# A minibinder against a VRR-NUC domain protein

Target, a VRR-NUC domain-containing protein from a marine sediment metagenome: MKESDLKKTVKDYLQIGMNQGKWYYDRLNSGYAFVGTPQHPRRIKLCREGTSDFMVIMGVPVIDQWDNEAPIHRGCLVRLIFLELKSEKGKQRQEQEWFQKDVEEQGAEYFIIHSIEELQEILG

Starting binder, 88 residues: MLILATKKDRKLFIKLWKKYRDSGDAEAFIKEAIKAYKKLGNKEAARAFKNRLRRMKKSPQYYRYLERALKRSKGRDRPPAALYPIPQ

Here is the predicted structure of the unmutated complex.
């Protein structure tokens, strides 16, 4: 499957899950956006090089406070999951490895996805 | 929705997390969690961890992530969200 076809398939899958309330997702873009006017052009830096293709946010409900055995406060932990899409034989670039290291250091998850089946296994 | 719904459920999860976070042995952690939650009578937690073990064995990338996450949690005062069991 081409990377572009996989991106469309993954986007559609993530959108369906978001419509069902399972997670929040958005696409991430790196590089530059050109804004302004032809007379006064400007360039806005988007996400850093190596940024993954998607981010997914999932809530993990927990009880974080008890009075004896009675729960008195419900909380929600957050899973932040970055998804890099690659064709079947595509490999991670150096900038993507650095991005992965940086986000995992903060407790986020990062996965390279070659198929929708891999994504389904990872999201659970 | 809440798989670790009781104080006992959470205490067991914390105990197992602390036992395995130094080594990063995520497979041993999950295998012991399956057994421990079956013994505690929390069938939902045991099933969630059994499904996680299956996913680990299907995805070497996921397996390695869980090892890194478990080991990186060594200095933390609570388990990372990624280690919690998820409803099936």
């Amino acid at each position: 499957m081409k990377e572009s076809d996989l991106k469309k398939t993954v986007k559609d899958y993530l959108q369906i899950g978001m419509n069902q309330g399972k997670w929040y997702y958005d696409r991430l873009n790196s590089g530059y956006a050109f804004v302004g006017t032809p007379q006064h052009p400007r360039r806005i830096k988007l996400c850093r090089e190596g940024t993954s293709d998607f981010m997914v946010i999932m809530g993990v409900p927990v009880i974080d406070q008890w009075d004896n055995e009675a729960p008195i406060h419900r909380g929600c932990l957050v899973r932040l999951i970055f998804l890099e899409l690659k064709s079947e034989k595509g490999k991670q670039r150096q900038e993507q490895e650095w991005f992965q290291k940086d986000v995992e250091e903060q407790g986020a998850e990062y996965f390279i996805i070659h198929s929708i089946e891999e994504l389904q296994e990872i999201l659970g | 929705m809440l798989i670790l719904a009781t104080k006992k459920d959470r205490k067991l999860f914390i105990k197992l997390w602390k036992k395995y976070r130094d080594s990063g042995d995520a497979e041993a952690f999950i295998k012991e969690a399956i057994k421990a939650y079956k013994k505690l009578g929390n069938k939902e937690a045991a099933r969630a961890f059994k499904n996680r073990l299956r996913r680990m064995k299907k995805s070497p990338q996921y397996y390695r992530y869980l090892e890194r996450a478990l080991k990186r949690s060594k200095g933390r005062d609570r388990p990372p969200a990624a280690l919690y069991p998820i409803p099936q």

The site combined exposed hydrophobic side chains with acidic patches. The binder's N-terminus and helix 1 lay along the target stretch from P61 to E69, while helix 3 faced target E121. Helix 4 crossed target F111 toward E104, and the tail rested on target V60, V62 and L77.

All structures and changes in binding described here came from prediction, not experiment. Each trial made swaps in the working design, the best binder up to that point, and was compared with it.

## The acidic patches and their neighbours

Trial 1 made the swaps R55Y and R68L. Binder R55 had rested against target E121 and G124, and R68 had formed a salt bridge with target E104. The predicted outcome for engagement of the target was a large loss. The variant could not be placed reliably, so its contacts were unknown. Removing positive charge beside these glutamates was a plausible cause, though neither swap could be blamed alone.

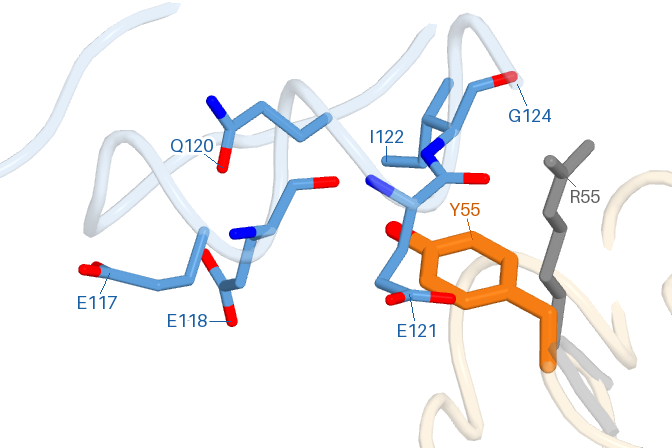
R55Y laid onto the earlier pose near target E121, I122 and G124, with the old side chain gray, the new one orange and target residues blue. Each close-up shows one of several predicted models, with close polar atoms joined by dashes; the text counts only contacts that most of the models share.

Trial 2 combined R10F and A81L, where the binder had touched target W66 and L77, respectively. The pair left the predicted hold much looser. F10 reached target D64 as well as W66, and L81 added target R79, but binder A82 lost target E109 and binder Y84 lost target L77. The hydrophobic newcomers may have disturbed neighbouring packing.

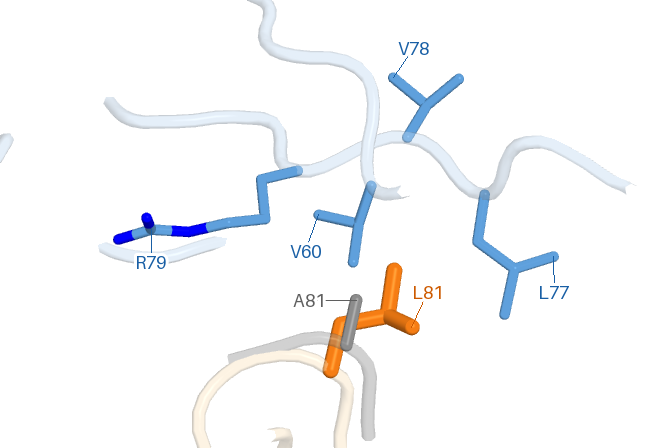
A81L beside target V60, L77 and R79.

Trial 3 tested R54Q and Q61M. R54 had formed a salt bridge with target E121; Q61 had packed against target F111 and I112 and hydrogen-bonded to the I112 backbone. Predicted binding was judged far worse. Q54 found no steady partner, and M61 kept the packing without the hydrogen bond. Binder K7 and K58 also lost packing on target E69 and E121, respectively. Methionine can fill glutamine's space but lacks its amide, so the missing polar bonds probably mattered.

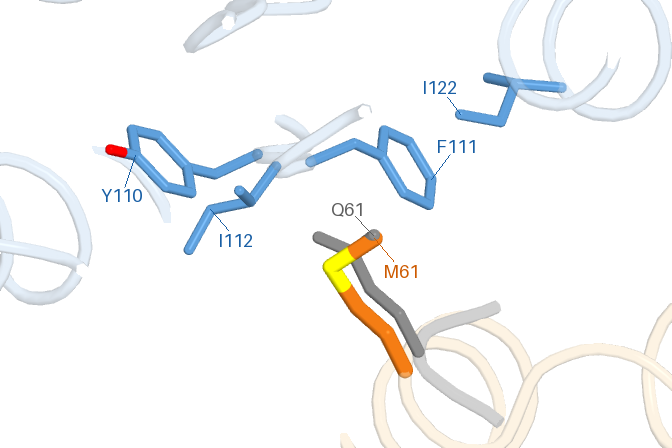
Q61M beside target F111 and I112.

Trial 4 introduced K58Y and R72N. K58 had made a salt bridge with target E121, and R72 had lain against target E104, bonding to its backbone. In summary, the prediction was a setback. Y58 had no stable contact and N72 only grazed E104, although binder A81 picked up target R79. Lost charge and shorter reach could each have contributed.

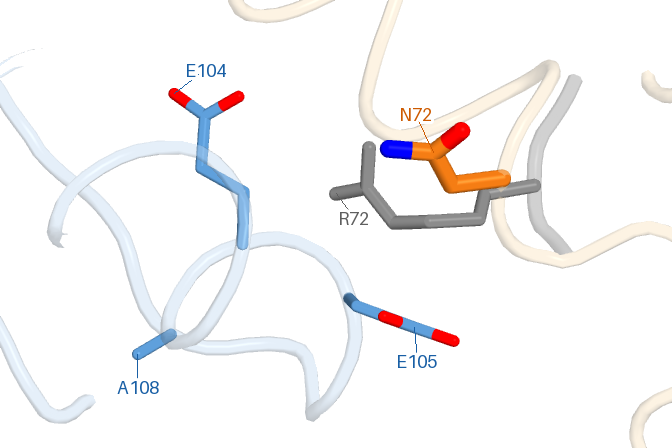
R72N near target E104 and E105.

Trial 5 applied R54E and Q61Y, replacing the salt-bridge partner of target E121 and the amide bonded to target I112. The prediction placed this variant far below the working design, and no trustworthy binding arrangement emerged. Glutamate would be expected to repel E121, and tyrosine might not fit where glutamine had. Since positions 54 and 61 changed together in both trials 3 and 5, their separate importance remained unresolved.

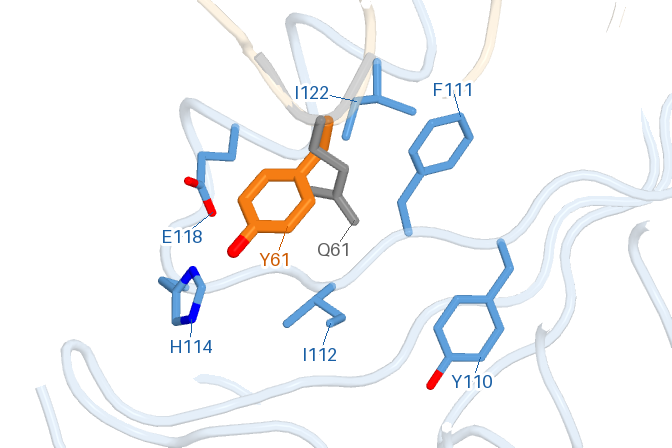
Q61Y laid onto the earlier pose near target F111, I112 and E118.

## The loops and helix 1

Trial 6 paired M1V with A82R. M1 had only brushed target P61, while A82 had packed against target E109. Predicted binding was severely impaired. V1 stayed marginal, and R82 touched target G107 and E109, bonding to the G107 backbone. These contacts did not explain the loss, although arginine's bulk or the nearby positive charge of target R79 may have been unfavorable.

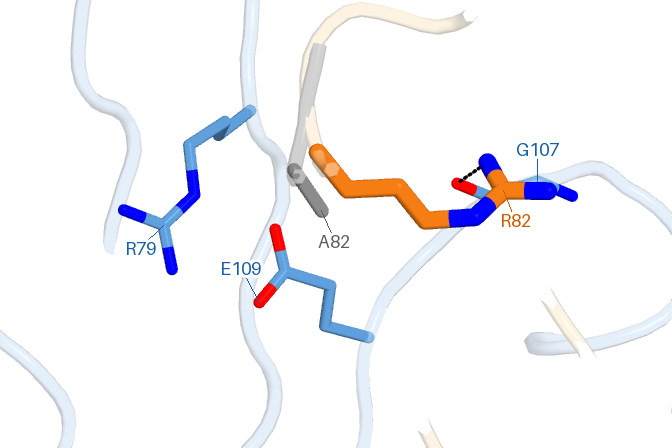
A82R among target R79, G107 and E109.

Trial 7 made K7I and A82I. K7 had touched target W66 and E69 and bonded to the backbone of target N68; A82 had touched target E109. The predicted result for engagement was a loss. Both isoleucines kept the packing, but the N68 bond disappeared, while binder Y65 gained a bond to the target A108 backbone. Either the missing bond or extra bulk at position 82 could have been responsible. The starting binder remained the working design.

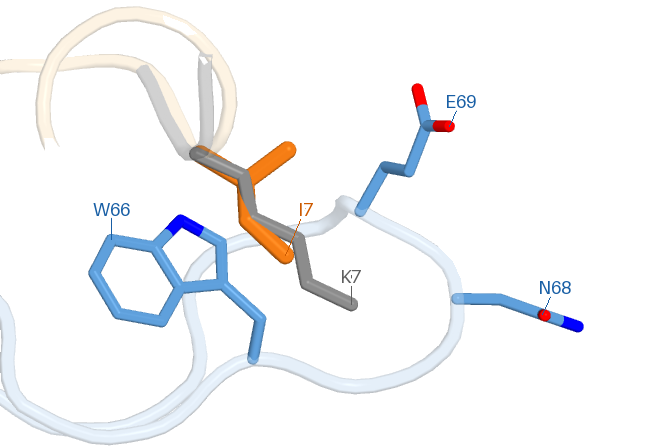
K7I beside target W66, N68 and E69.

## Helix 4 across the target's strand

Trial 8 combined Y65S and R72L. Y65 had covered target E104, E109 and F111, and R72 had bonded to the target E104 backbone. The swaps left the predicted hold tighter, and both were carried forward. S65 touched only F111, while L72 lay against target E104 and E105. Binder R68 gained packing on E104 and binder A81 on target R79, though binder R52 came close to the like-charged R79. Removing the large ring may have let helix 4 settle more comfortably.

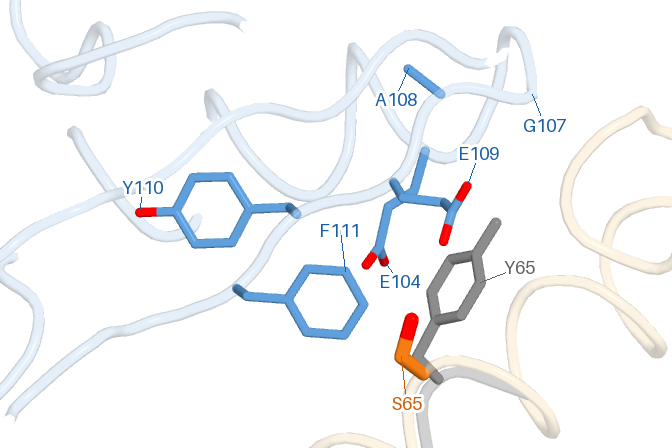
Y65S facing target E104, E109 and F111.

Trial 9 tested A5S and L72R. A5 had barely reached target I63 and W66, and L72 had packed against target E104 and E105. Predicted binding was judged about equivalent, so the working design stood. S5 remained peripheral, and R72 recovered its bond to the E104 backbone. Restoring arginine at little apparent cost suggested that Y65S had driven the preceding gain, assuming A5S masked nothing.

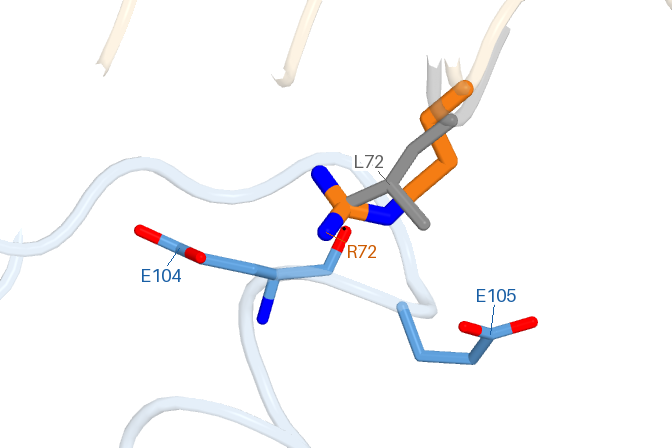
L72R beside target E104 and E105.

Trial 10 introduced S65F and R76H. S65 had touched target F111, and R76 had bonded to the target E105 backbone. The computed verdict was a major setback. F65 reached target E109 as well as F111, whereas H76 had no lasting contact. Binder L72 lost target E104 and binder A81 lost target R79; a new salt bridge between binder R78 and target D64 did not compensate. This fitted the idea that a ring at position 65 crowded the interface, but the lost R76 bond was another candidate.

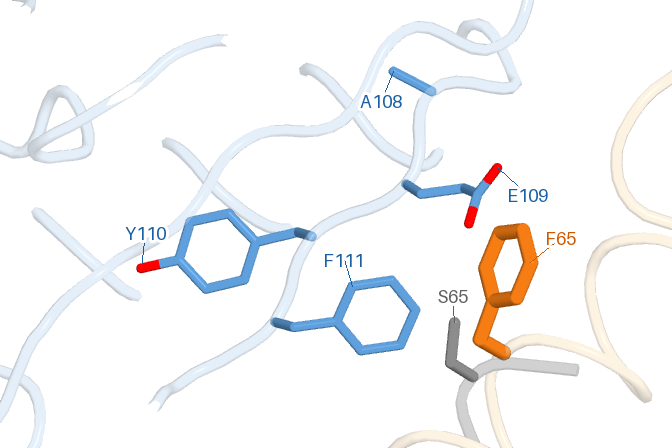
S65F against target E109 and F111.

## The N-terminus, the end of helix 4 and the tail

Trial 11 applied L2A and R10K. L2 had packed against target P61, V62, I63 and R74, while R10 by now only skimmed target I63 and W66. The prediction placed the variant above the working design, and both swaps were kept. A2 retained all but R74, K10 packed against W66, and binder A5 gained a backbone hydrogen bond to W66. The smaller side chains may together have let the main chain approach the target's strand.

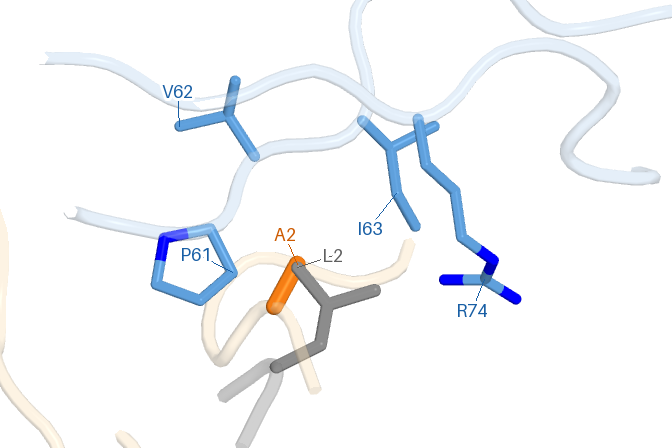
L2A along target P61, V62, I63 and R74.

Trial 12 paired L72W with A82S. L72 had lain against target E104 and E105, and A82 against target E109. Predicted binding was improved, and this became the working design. W72 bonded to the target E105 backbone and packed against target Q106 and G107, while S82 shifted to target R79. Binder R55 gained a bond to the target I122 backbone and packing on G124. Binder R52 moved away from R79, though binder R76 lost its E105 bond and binder A81 its R79 contact. Tryptophan offers a broad ring and a hydrogen-bond donor, which plausibly suited the exposed backbone at this helix end.

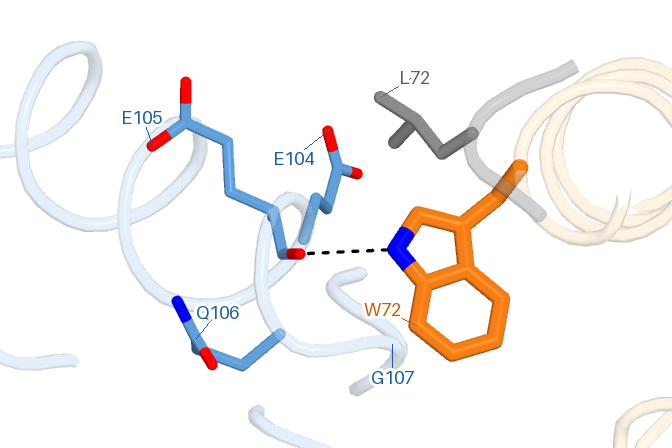
L72W beside target E105, Q106 and G107.

Trial 13 made R68T and Y84S. R68 had held the salt bridge to target E104, and Y84 had covered target V60, V62 and L77. The predicted effect on engagement was a large loss, with no dependable placement of the binder. Threonine could not supply the charge, nor serine the hydrophobic cover, so either might have unseated it.

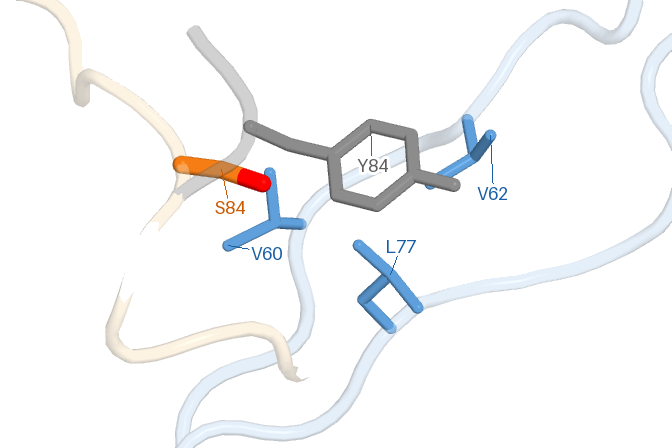
Y84S near target V60, V62 and L77.

Trial 14 combined A2L and W72R. A2 had been touching target V62 and I63, and W72 target Q106, G107 and the E105 backbone. These swaps left the predicted hold looser. L2 added target P61, while R72 returned to target E104 and E105. Binder A5 and R55 lost their bonds to target W66 and I122, and binder S82 moved from target R79 to E109. Parts of both earlier gains seemed to have been undone.

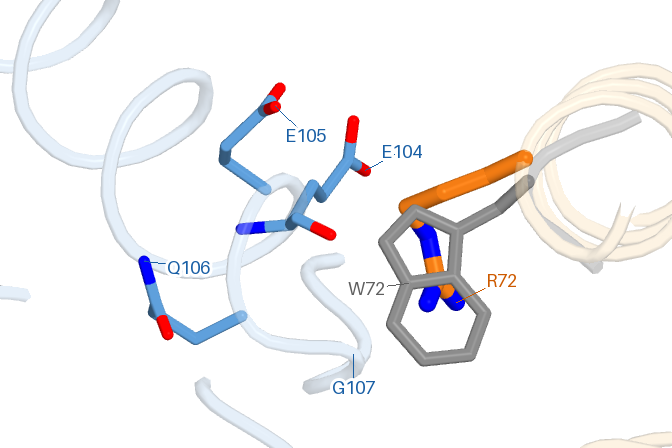
W72R near target E104, E105, Q106 and G107.

Trial 15 tested A2F and K7L. A2 had contacted target V62 and I63. K7 had packed against target W66, bonded to the N68 backbone and formed a salt bridge with E69. Predicted binding was judged roughly the same, and neither swap was kept. F2 added target P61 and R74, L7 retained only W66, and binder A5 lost its backbone bond. Extra packing may have offset the lost polar contacts. Evidently position 2 did not have to be small, nor position 7 charged.

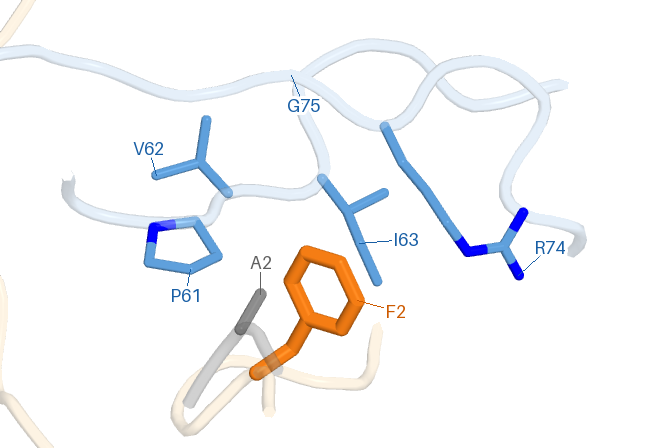
A2F against target P61, V62, I63 and R74.

Trial 16 introduced A2P and W72M, replacing the alanine on target V62 and I63 and the tryptophan on target E105, Q106 and G107. The prediction amounted to a setback. P2 added target P61, and M72 packed against target E104 and E105 without a hydrogen bond. Binder R55 lost target G124, and binder S82 again exchanged target R79 for E109. Losing tryptophan, a change shared with trial 14, was the likelier cause, although proline's rigidity could not be excluded.

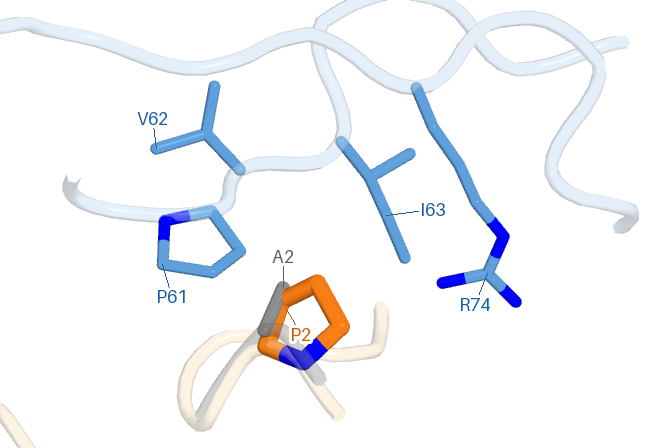
A2P along target P61, V62 and I63.

Trial 17 applied W72R and S82A. W72 had covered target Q106 and G107 and bonded to E105, while S82 had touched target R79. The prediction put the variant below the working design. R72 bonded to the target E104 backbone and formed a salt bridge with E105, binder R76 regained its E105 bond, and A82 returned to target E109. Binder R55, however, lost its bonds to the backbone of target E121 and I122. Every replacement of W72 had weakened some R55 contact, suggesting that the ring helped position the whole binder.

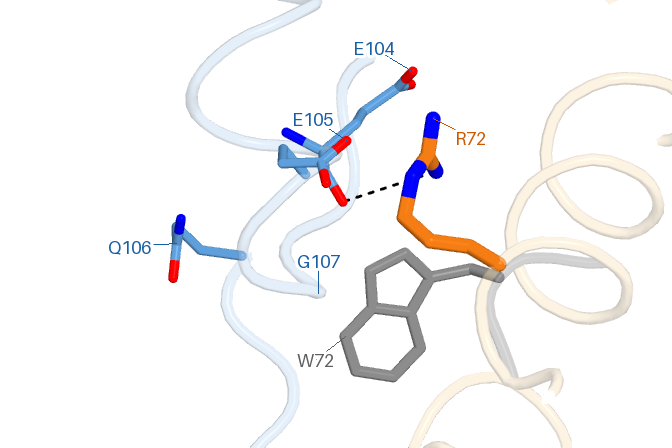
W72R facing target E104, E105, Q106 and G107.

Trial 18 paired L4D with Y84R. L4 had lightly touched target I63 and W66, and Y84 had covered target V60, V62 and L77. Predicted binding was greatly impaired. D4 made no steady contact, R84 lost L77, and binder A2 lost target V62 and I63. New tail contacts with target V60, P61 and R79 did not make up for this. Placing charges beside hydrophobic surfaces probably disrupted both ends of the chain.

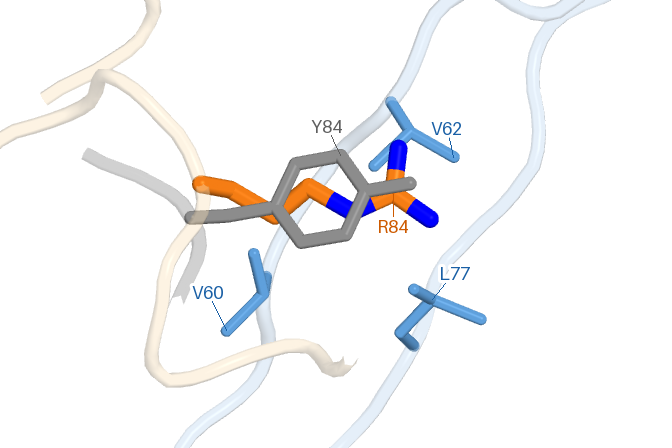
Y84R beside target V60, V62 and L77.

## What the target asks of a binder

The best design came from trial 12 and carried L2A, R10K, Y65S, L72W and A82S. It was predicted to bind far better than the start, with a confidently modelled interface.

Final binder: MAILATKKDKKLFIKLWKKYRDSGDAEAFIKEAIKAYKKLGNKEAARAFKNRLRRMKKSPQYYRSLERALKWSKGRDRPPASLYPIPQ

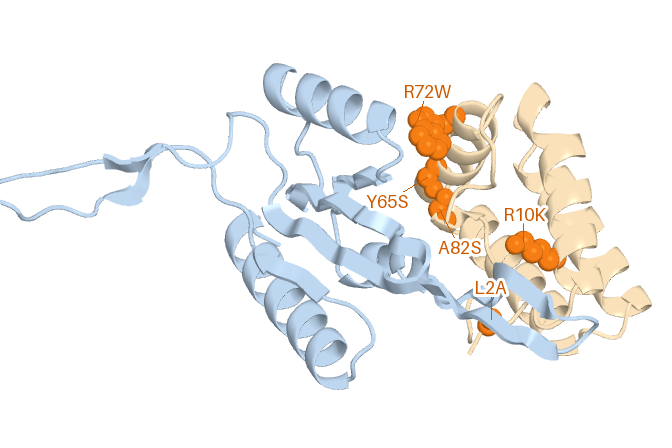
The final complex, with the target pale blue, the binder pale orange and side chains that differ from the start as orange spheres.

Because the swaps came in pairs, each positional preference remained an inference. The predictions favored long, basic side chains at binder positions 54, 55 and 58 around target E121, and at 68 against target E104. They favored glutamine at 61, bonded to target I112, with Y62 and a small residue at 65 over target F111. Tryptophan suited position 72 at the target's E105 to G107 turn, and tyrosine suited 84 on target V60, V62 and L77. Near the N-terminus, A2 along target V62 and I63 and K10 on target W66 did well, though positions 2 and 7 allowed alternatives.

The predictions disfavored removing the basic anchors, replacing Q61 or Y84, and adding bulk at 65, 81 or 82. Extra contacts at one side chain often came with losses elsewhere, so the designs they favored were those whose side chains fitted locally while keeping the rest of the interface seated.